# Mutating a nanobody against a bacterial dehydratase

The target is a putative bacterial pterin-4-alpha-carbinolamine dehydratase.

Target sequence: MSKLSESEVAELLTALTDWELDPESGAIVRHLEFPTFADAIQFVNRVAQDADDHDHHPDIDIRYRRLKVALISHDVGGLTKRDSRMARLIDEQVRRSGM

Starting nanobody, numbered sequentially along the chain: QVQLVESGGGLVQAGGSLRLSCAASGYTSSIAANGWYRQAPGKERELVAGINLKRDISYYADSVKGRFTISRDNAKNTVYLQMNSLKPEDTAVYYCAAWLEDNPDYPYWGQGTQVTVSS

This is the structural model for those sequences.
Amino acid sequence: MSKLSESEVAELLTALTDWELDPESGAIVRHLEFPTFADAIQFVNRVAQDADDHDHHPDIDIRYRRLKVALISHDVGGLTKRDSRMARLIDEQVRRSGM
Amino acid sequence: QVQLVESGGGLVQAGGSLRLSCAASGYTSSIAANGWYRQAPGKERELVAGINLKRDISYYADSVKGRFTISRDNAKNTVYLQMNSLKPEDTAVYYCAAWLEDNPDYPYWGQGTQVTVSS
């Protein structure tokens, strides 16, 4: 899997408007907050299924009702199409959650 | 119906400047991002510059950094691409794109405007 070109990264960041680049890690990150802890865990379980289905897993930090979700392809030291695909799947799960 | 109308393309000498404009109308939800793409003959369409309006951050392809600037006039619902120090390699059809909040996976496209840079 090839690391994205600079033009492809610019396109990814432009299109994934709810995601931001973490310049320290090179990952794309989305912050979320849910009405309850149970809602946050249910969301994490749905994302886990998508991640297993696509063999690409985000880093997920859970603080009560708040999540930090991060995507990067460590095998190439940067972003790949796997990251953008998973980000879109995660965005769909957010939409399904009524957020 | 969403419409994106580009203007400002044309023929220019190497080293010159052009400003492209893209006016948006007919949208039913907020515009979340704008982009300028280009496609040269025999090449894939590529993003040249993008602006994320939710975070107010701009992104550029390396080939145009320092020469091109994307900007937006919110009052006119118009996005611009200022192109300076133009090179023959910048010759392409330039397309405006807009991502709406209610359809974030697929942008709407303008018709394209030709930019030709002569040596």
């Amino acid at each position: 899997m090839s690391k994205l070109s600079e033009s492809e990264v610019a396109e990814l960041l432009t299109a994934l408007t709810d995601w931001e680049l973490d310049p320290e890690s090179g990952a794309i990150v989305r912050h979320l907050e849910f009405p309850t802890f149970a809602d946050a865990i249910q969301f994490v379980n749905r994302v886990a299924q998508d991640a297993d289905d696509h063999d690409h897993h985000p880093d997920i930090d859970i603080r009560y009702r708040r999540l930090k979700v991060a995507l990067i392809s460590h095998d190439v030291g940067g972003l790949t199409k796997r990251d953008s695909r998973m980000a879109r799947l995660i965005d769909e799960q957010v939409r399904r959650s009524g957020m | 119906q969403v419409q994106l109308v580009e203007s400002g393309g044309g023929l220019v000498q190497a080293g010159g400047s052009l400003r492209l404009s893209c006016a948006a109308s007919g949208y039913t939800s907020s515009i979340a991002a704008n982009g300028w793409y280009r496609q040269a003959p025999g090449k894939e369409r590529e993003l040249v510059a993008g602006i994320n309006l939710k975070r107010d951050i701009s992104y550029y392809a390396d080939s145009v950094k320092g020469r091109f600037t994307i900007s937006r006039d919110n009052a006119k619902n118009t996005v611009y691409l200022q192109m300076n120090s133009l090179k023959p390699e910048d010759t392409a059809v330039y397309y405006c794109a807009a991502w709406l909040e209610d359809n974030p996976d697929y942008p709407y496209w303008g018709q394209g405007t030709q930019v030709t840079v002569s040596s």

Every structure and effect described here comes from a computer prediction rather than a measurement.

## Trial 1: Ala32→His, Ile51→Ser, Trp99→Phe

Do these mutations do anything to predicted binding?

Result: Yes, they weaken it. In the starting nanobody, Ala32 in CDR1 rests on the target's Thr17, while Ile51 in CDR2 grazes target Thr14 and Trp99 in CDR3 covers target Thr14 and Ala15. The variant has no reliable placement. The smaller ring at 99 may cover too little, but any of the three could be responsible. The start remains the working design.

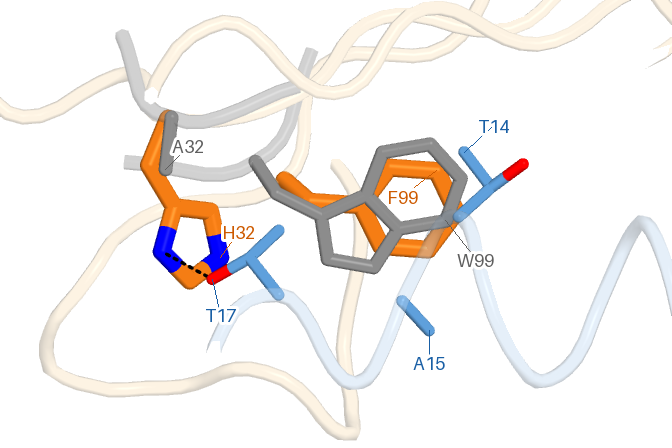
Trp99→Phe and Ala32→His near target Thr14, Ala15 and Thr17, with old side chains gray, new ones orange and target residues blue. In every panel, a dashed line is a polar contact in that particular model; the discussion ignores those that don't recur across predictions.

## Trial 2: Arg55→Asn, Ile57→Lys

What affinity change is expected from this CDR2 pair?

Result: An increase. Arg55 had a salt bridge to the target's Glu20 and a hydrogen bond to the backbone of target Asp18. Asn55 keeps neither, but Lys57 takes over the salt bridge from a position that had no lasting contact. The positive charge may be better placed there. Both mutations enter the working design.

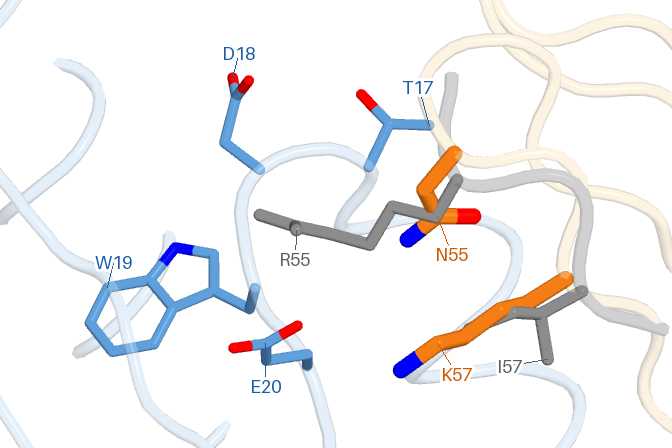
Arg55→Asn and Ile57→Lys beside target Thr17 through Glu20.

## Trial 3: Lys57→Leu, Tyr59→Ile, Pro104→Leu

Does this trio improve predicted binding, or is it a liability?

Result: It's a major liability, with no dependable pose. Leucine cannot replace Lys57's salt bridge to target Glu20, and isoleucine lacks the broad ring that Tyr59, in CDR2, lays across the target's helical Ala10, Leu13 and Thr14. Either loss could matter, obscuring any effect at Pro104, a CDR3 residue that only brushed the target. All three are dropped.

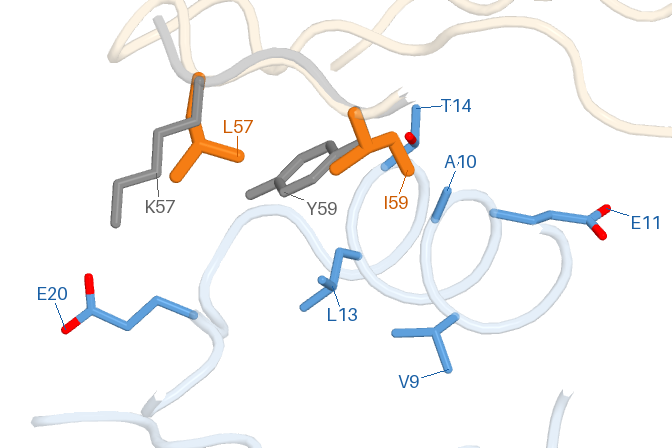
Tyr59→Ile and Lys57→Leu, overlaid on the earlier pose, near target Ala10, Leu13, Thr14 and Glu20.

## Trial 4: Ser30→Gly, Tyr106→Thr

Is this variant a gain or a loss for modelled binding?

Result: Seemingly neither; it's a wash. Neither position 30 in CDR1 nor 106 in CDR3 holds a stable target contact before or after, which probably explains the indifference. The working design stands.

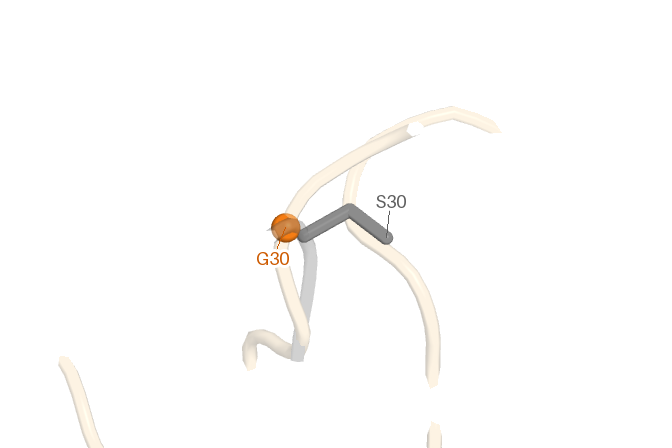
Ser30→Gly, with no target residue close enough to draw.

## Trial 5: Asn52→Thr, Glu101→Arg

Is this variant predicted to outperform the working design?

Result: No, it underperforms badly, and its position on the target is uncertain. Asn52 in CDR2 sits against the target's Thr17 and hydrogen-bonds to its backbone, a bond that the shorter threonine may not reach. Glu101 in CDR3 had no lasting contact, though reversing its charge could also contribute. Neither mutation stays.

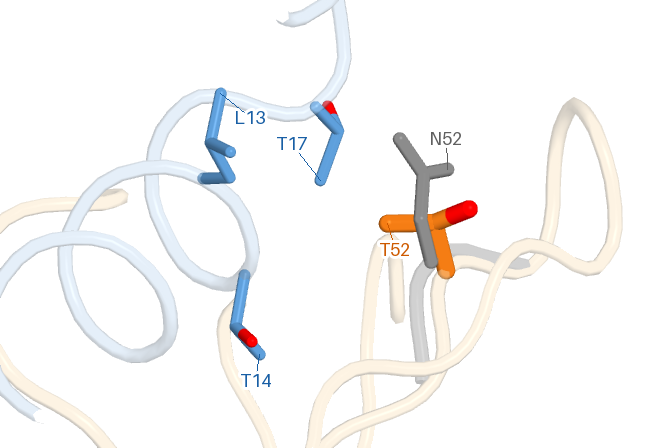
Asn52→Thr beside target Leu13, Thr14 and Thr17.

## Trial 6: Asn34→Met, Trp99→Arg, Glu101→Val

Are these changes computed to be favourable for binding?

Result: No, unfavourable. Arg99 still touches the target's Ala15 but no longer its Thr14, and Met34 gives up the light contact that CDR1's Asn34 had with that threonine. Val101 makes no steady contact. Elsewhere, the binder's Tyr59 leaves target Thr14, and its Leu47 loses a backbone hydrogen bond to target Ser7. A flexible, charged arginine seems a poor substitute for tryptophan's flat surface here. The variant is set aside.

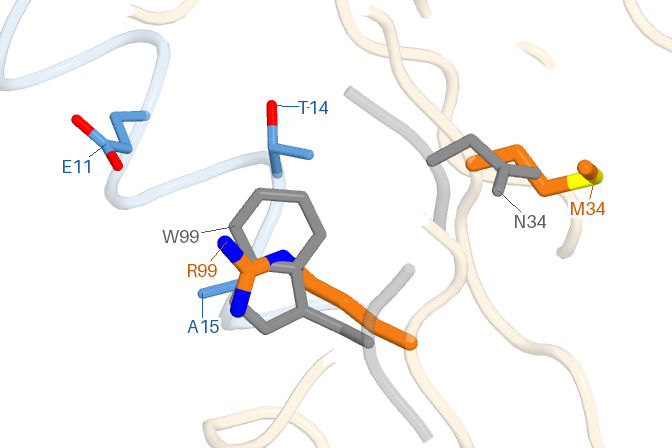
Trp99→Arg and Asn34→Met around target Glu11, Thr14 and Ala15.

## Trial 7: Asn55→Ile, Pro104→Leu, Asp105→Ile

Does this set have any effect on predicted binding?

Result: Yes, it strengthens it. Ile55 lies against the target's Glu20, where asparagine had no steady contact. In CDR3, Leu104 forms a backbone hydrogen bond to target Arg88, perhaps because removing proline's ring lets the loop adjust. Ile105 trades aspartate's salt bridge with that arginine for packing.

The binder's framework Ala61 also meets target Ser7, while its Lys57 loses the salt bridge to target Glu20. Exposed salt bridges compete with water, so close packing may be worth more here. All three mutations carry forward, with shared credit.

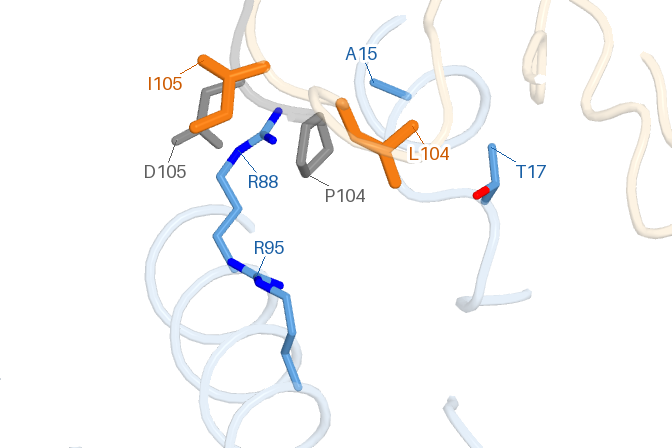
Pro104→Leu and Asp105→Ile near target Ala15, Thr17, Arg88 and Arg95.

## Trial 8: Ile55→Phe, Tyr59→Ser, Leu104→Asn

How is affinity expected to change with these three?

Result: It decreases. Phe55 spreads over the target's Asp18, Trp19 and Glu20, but little Ser59 reaches only target Ala10, leaving Leu13 and Thr14. Asn104 lacks the backbone hydrogen bond to target Arg88, and the binder's Asn52 and Lys54 stop packing against target Thr17. The wider contact at 55 apparently cannot offset these losses, and nothing is kept.

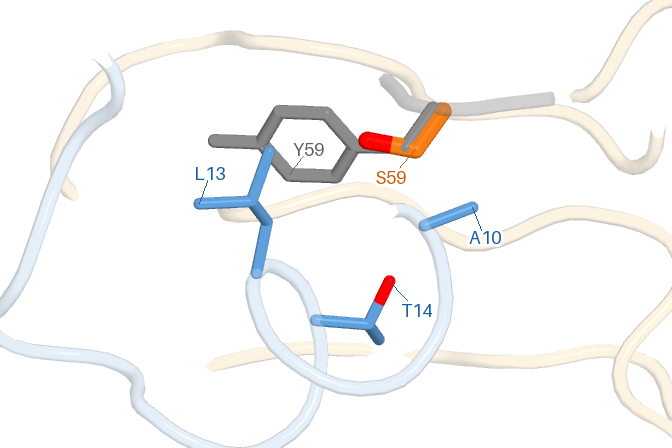
Tyr59→Ser facing target Ala10, Leu13 and Thr14.

## Trial 9: Gly50→Arg, Tyr59→Trp

In the predictions, does this pair help binding or hinder it?

Result: It hinders it severely, leaving no trustworthy pose. Gly50 in CDR2 just skims the target's Thr14, which the binder's Tyr59 also touches. A long arginine and a larger ring may overcrowd this stretch of helix. Both are discarded.

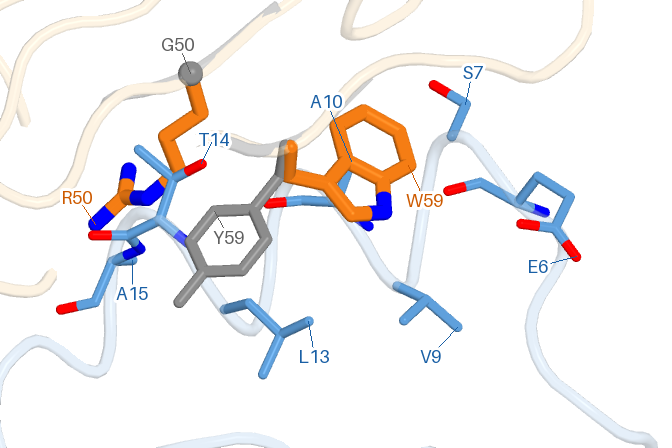
Tyr59→Trp and Gly50→Arg, overlaid on the earlier pose, along the target helix around Ala10, Leu13 and Thr14.

## Trial 10: Ile51→Asn, Tyr59→Leu, Ile105→Ala

Would you call this variant a predicted gain or loss?

Result: Seemingly a heavy loss, with no convincing docking. Asn51 puts a polar group where isoleucine grazed target Thr14, Leu59 removes the ring from the target helix, and Ala105 has little side chain to offer target Arg88. Lost nonpolar surface is a plausible common cause. The working design is unchanged.

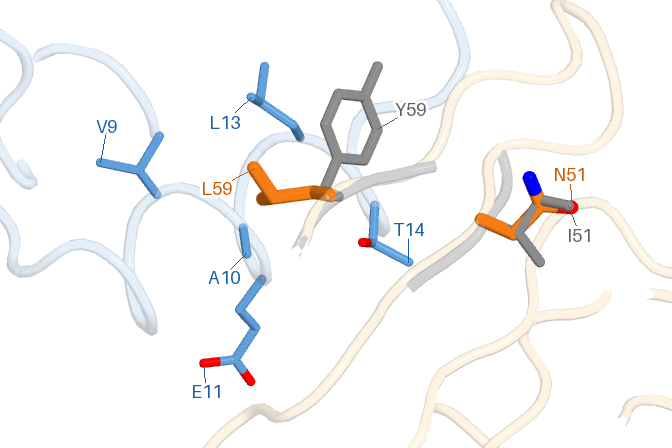
Tyr59→Leu and Ile51→Asn, overlaid on the earlier pose, near target Ala10, Leu13 and Thr14.

## Trial 11: Lys54→Ile, Tyr59→Glu, Leu104→Phe

Does this variant beat the working design in modelled binding?

Result: No, it falls far behind and has no settled pose. Isoleucine cannot make the salt bridge that CDR2's Lys54 forms with target Asp18. Glu59 brings charge to a largely nonpolar patch, and Phe104 adds bulk beside target Arg88. Each is a possible cause, and none is retained.

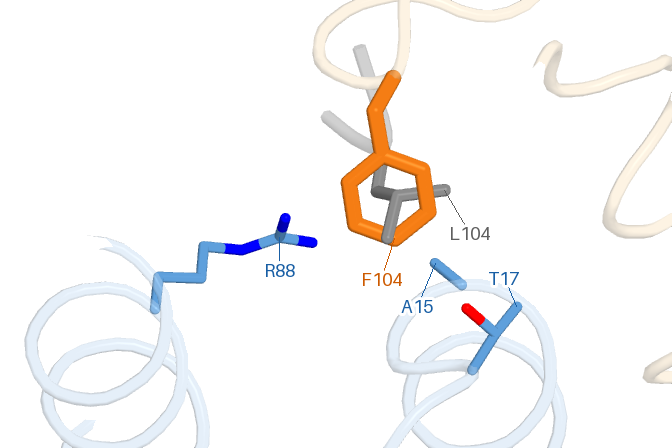
Leu104→Phe, overlaid on the earlier pose, near target Ala15, Thr17 and Arg88.

## Trial 12: Ala32→His, Leu104→Phe

Is this pair expected to favour binding?

Result: No, it is strongly unfavourable, and the nanobody cannot be placed reliably. Ala32 lightly touched the target's Thr17, and Leu104 hydrogen-bonded through its backbone to target Arg88. Rigid rings may fit poorly at one or both sites. Both mutations are dropped.

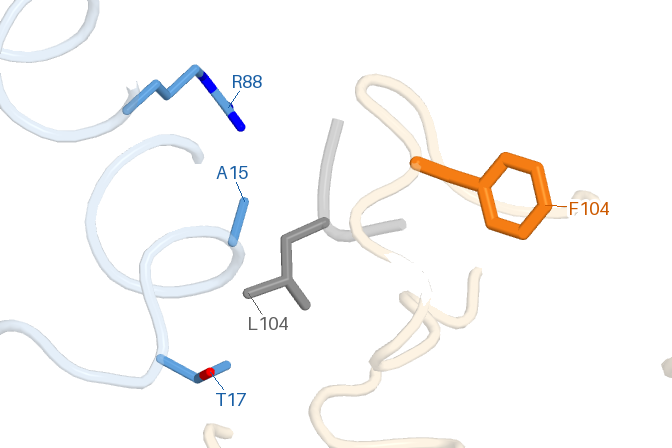
Leu104→Phe, overlaid on the earlier pose, with target Ala15, Thr17 and Arg88.

## Trial 13: Ala32→Tyr, Ile51→Val, Lys54→Tyr

Do these three make any difference to computed binding?

Result: Yes, they weaken it greatly, and the nanobody docks differently. Tyr32 leaves the target's Thr17 for its Ala15, Leu16, Arg88 and Asp91, hydrogen-bonding to the last. Tyr54 abandons target Thr17 and Asp18 for Glu92 and Arg95, while Val51 has no lasting contact. The new contacts apparently fail to make up for the original fit, so the working design stays.

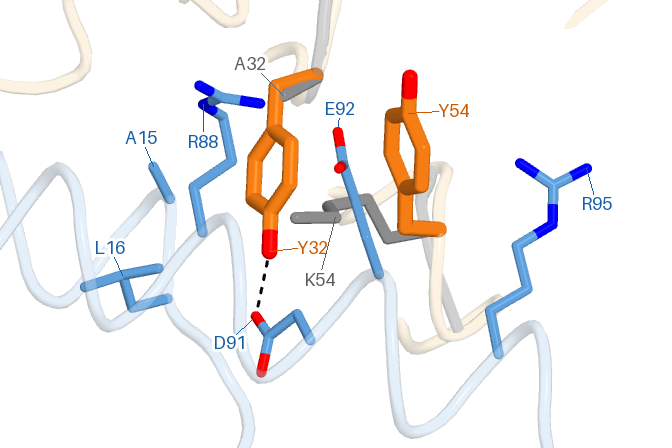
Ala32→Tyr and Lys54→Tyr near target Ala15, Arg88, Asp91, Glu92 and Arg95, with the old binder overlaid on the new pose.

## Trial 14: Leu104→Phe, Ile105→Phe

What is the expected effect of this CDR3 pair on affinity?

Result: A decrease. Phe105 lies against the target's Arg88 as isoleucine did, but Phe104 loses the backbone hydrogen bond and has no stable contact. Since that bond belongs to the main chain, the rings probably act by shifting the loop. Neither is adopted.

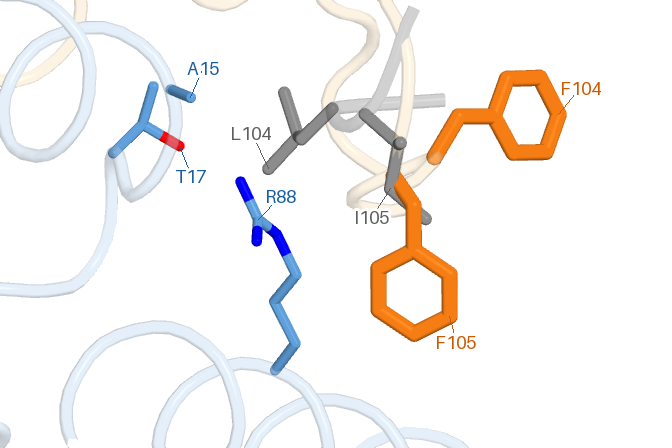
Leu104→Phe and Ile105→Phe near target Ala15, Thr17 and Arg88.

## Trial 15: Ala32→Val, Tyr106→Thr

Is this pair a predicted improvement or a liability?

Result: It's an improvement. Val32 packs against the target's Thr17, which alanine only brushed in the working design. Position 106 still has no steady contact, and Thr106 was part of the neutral pair in trial 4, so valine is the likelier contributor. Its two methyl groups may fill a small gap without the bulk of histidine or tyrosine. Both mutations join the working design.

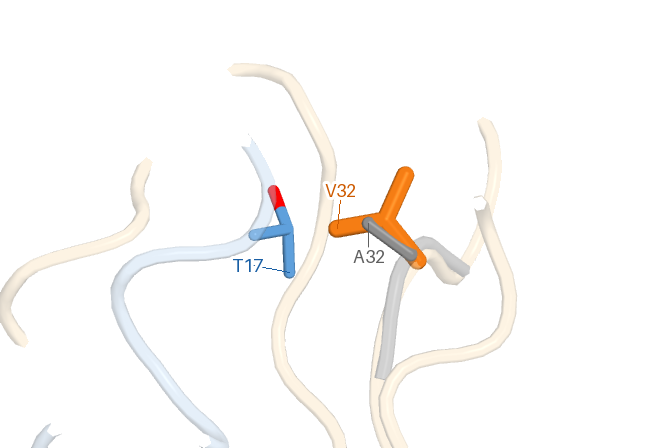
Ala32→Val beside target Thr17.

## Trial 16: Ala33→His, Leu104→Gly

Does modelled binding gain or lose from these two?

Result: It seems to lose heavily, with no credible pose. Ala33 in CDR1 sits directly against the target's Thr14, where histidine may not fit. Glycine at 104 could also loosen the backbone that bonds to target Arg88. Both are left behind.

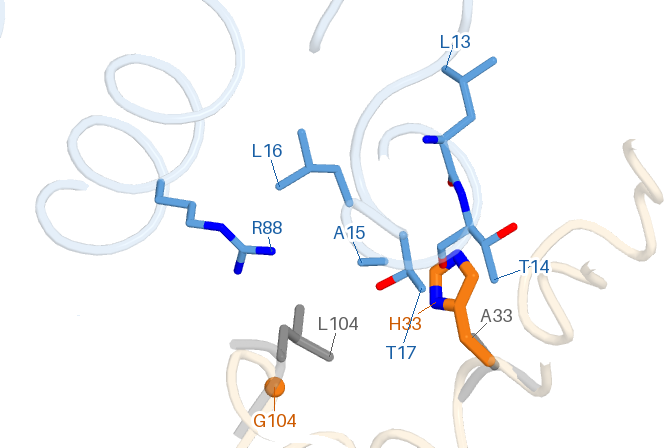
Ala33→His and Leu104→Gly, overlaid on the earlier pose, near target Thr14, Thr17 and Arg88.

## Trial 17: Ile55→Leu, Leu104→Asn

Is this variant expected to bind better than the working design?

Result: No, it underperforms. Leu55 preserves the packing against target Glu20, and Asn104 keeps the backbone hydrogen bond to target Arg88 while adding another through its side chain. These contacts don't explain the decline. The working design keeps Ile55 and Leu104.

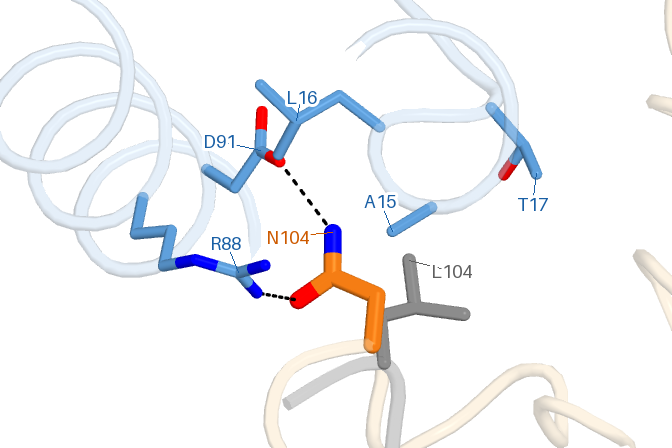
Leu104→Asn among target Ala15, Leu16, Thr17, Arg88 and Asp91.

## Trial 18: Ile55→Lys, Ile105→Gln

Do the predictions favour this pair for binding?

Result: No, it is unfavourable. Lys55 extends from the target's Glu20 to its Asp18 and Trp19, but forms no salt bridge. Gln105 still lies on target Arg88, while the binder's Ala61 loses touch with target Ser7. Polar groups may cost more to pull from water than these contacts repay. Neither mutation is kept.

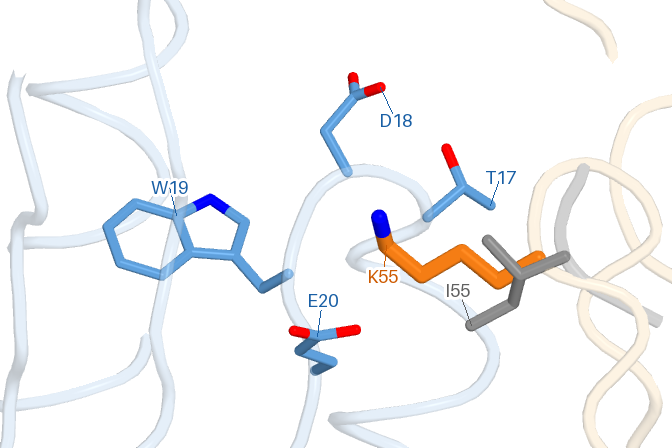
Ile55→Lys beside target Thr17 through Glu20.

## Trial 19: Tyr59→Trp, Leu104→Pro, Ile105→Asp

Do these mutations move predicted binding at all?

Result: Yes, they weaken it sharply, and no pose is reliable. Pro104 and Asp105 restore the starting residues in place of those that bonded to and packed against target Arg88. Because that original pair supported a pose in earlier designs, suspicion also falls on Trp59, whose larger ring may sit badly on the target helix. The variant is discarded.

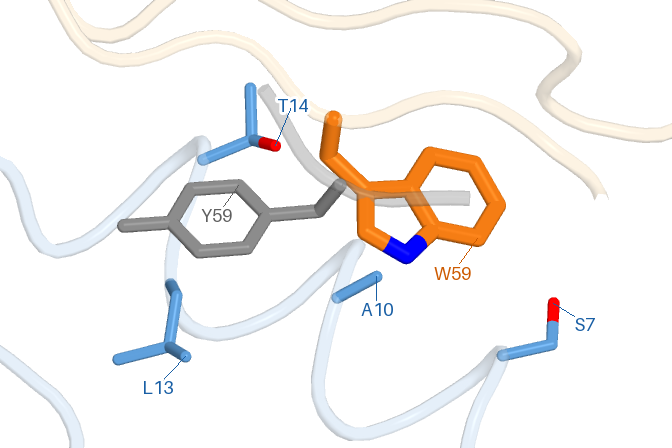
Tyr59→Trp near target Ser7, Ala10, Leu13 and Thr14.

## The final design

The best design comes from trial 15. It carries Ala32→Val, Arg55→Ile, Ile57→Lys, Pro104→Leu, Asp105→Ile and Tyr106→Thr, and is predicted to bind far better than the start, with a confidently modelled interface.

Final sequence: QVQLVESGGGLVQAGGSLRLSCAASGYTSSIVANGWYRQAPGKERELVAGINLKIDKSYYADSVKGRFTISRDNAKNTVYLQMNSLKPEDTAVYYCAAWLEDNLITPYWGQGTQVTVSS

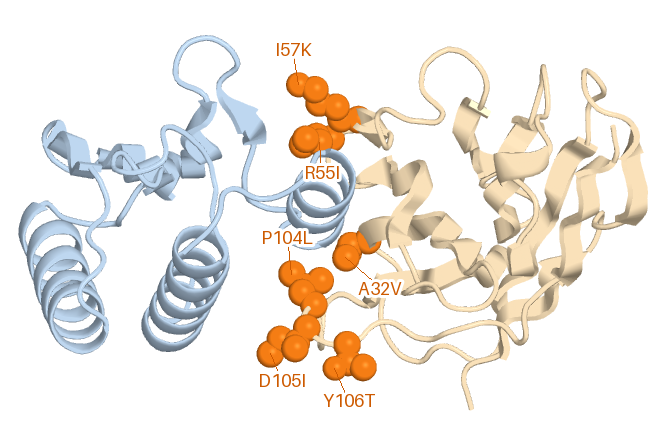
The final complex, with the target pale blue, the binder pale orange and the side chains that differ from the start as orange spheres.

## What this target wants from a binder

The predictions favour broad aromatic coverage of the target helix: binder Tyr59 over target Ala10, Leu13 and Thr14, and Trp99 over Thr14 and Ala15, with a small Ala33 alongside. Every variant replacing either aromatic fares worse, though always with other mutations present. The framework extends this surface, with Tyr37 hydrogen-bonding to target Glu11, the Leu47 backbone bonding to target Ser7, and Lys65 pairing with target Glu6.

Along the following target loop and strand, the predictions favour a compact Val32 against target Thr17, Asn52 bonded to that residue's backbone, Lys54 paired with target Asp18, and a branched, nonpolar Ile55 against target Glu20. At target Arg88, they favour Leu104 with its backbone hydrogen bond and Ile105 for packing.

They argue against rings at binder positions 32, 33 and 104, extra bulk at 50, and polar replacements for the aliphatic residues at 55, 104 and 105. Since the mutations all come in groups, these preferences are inferences, and an added contact alone is no guarantee of better predicted binding.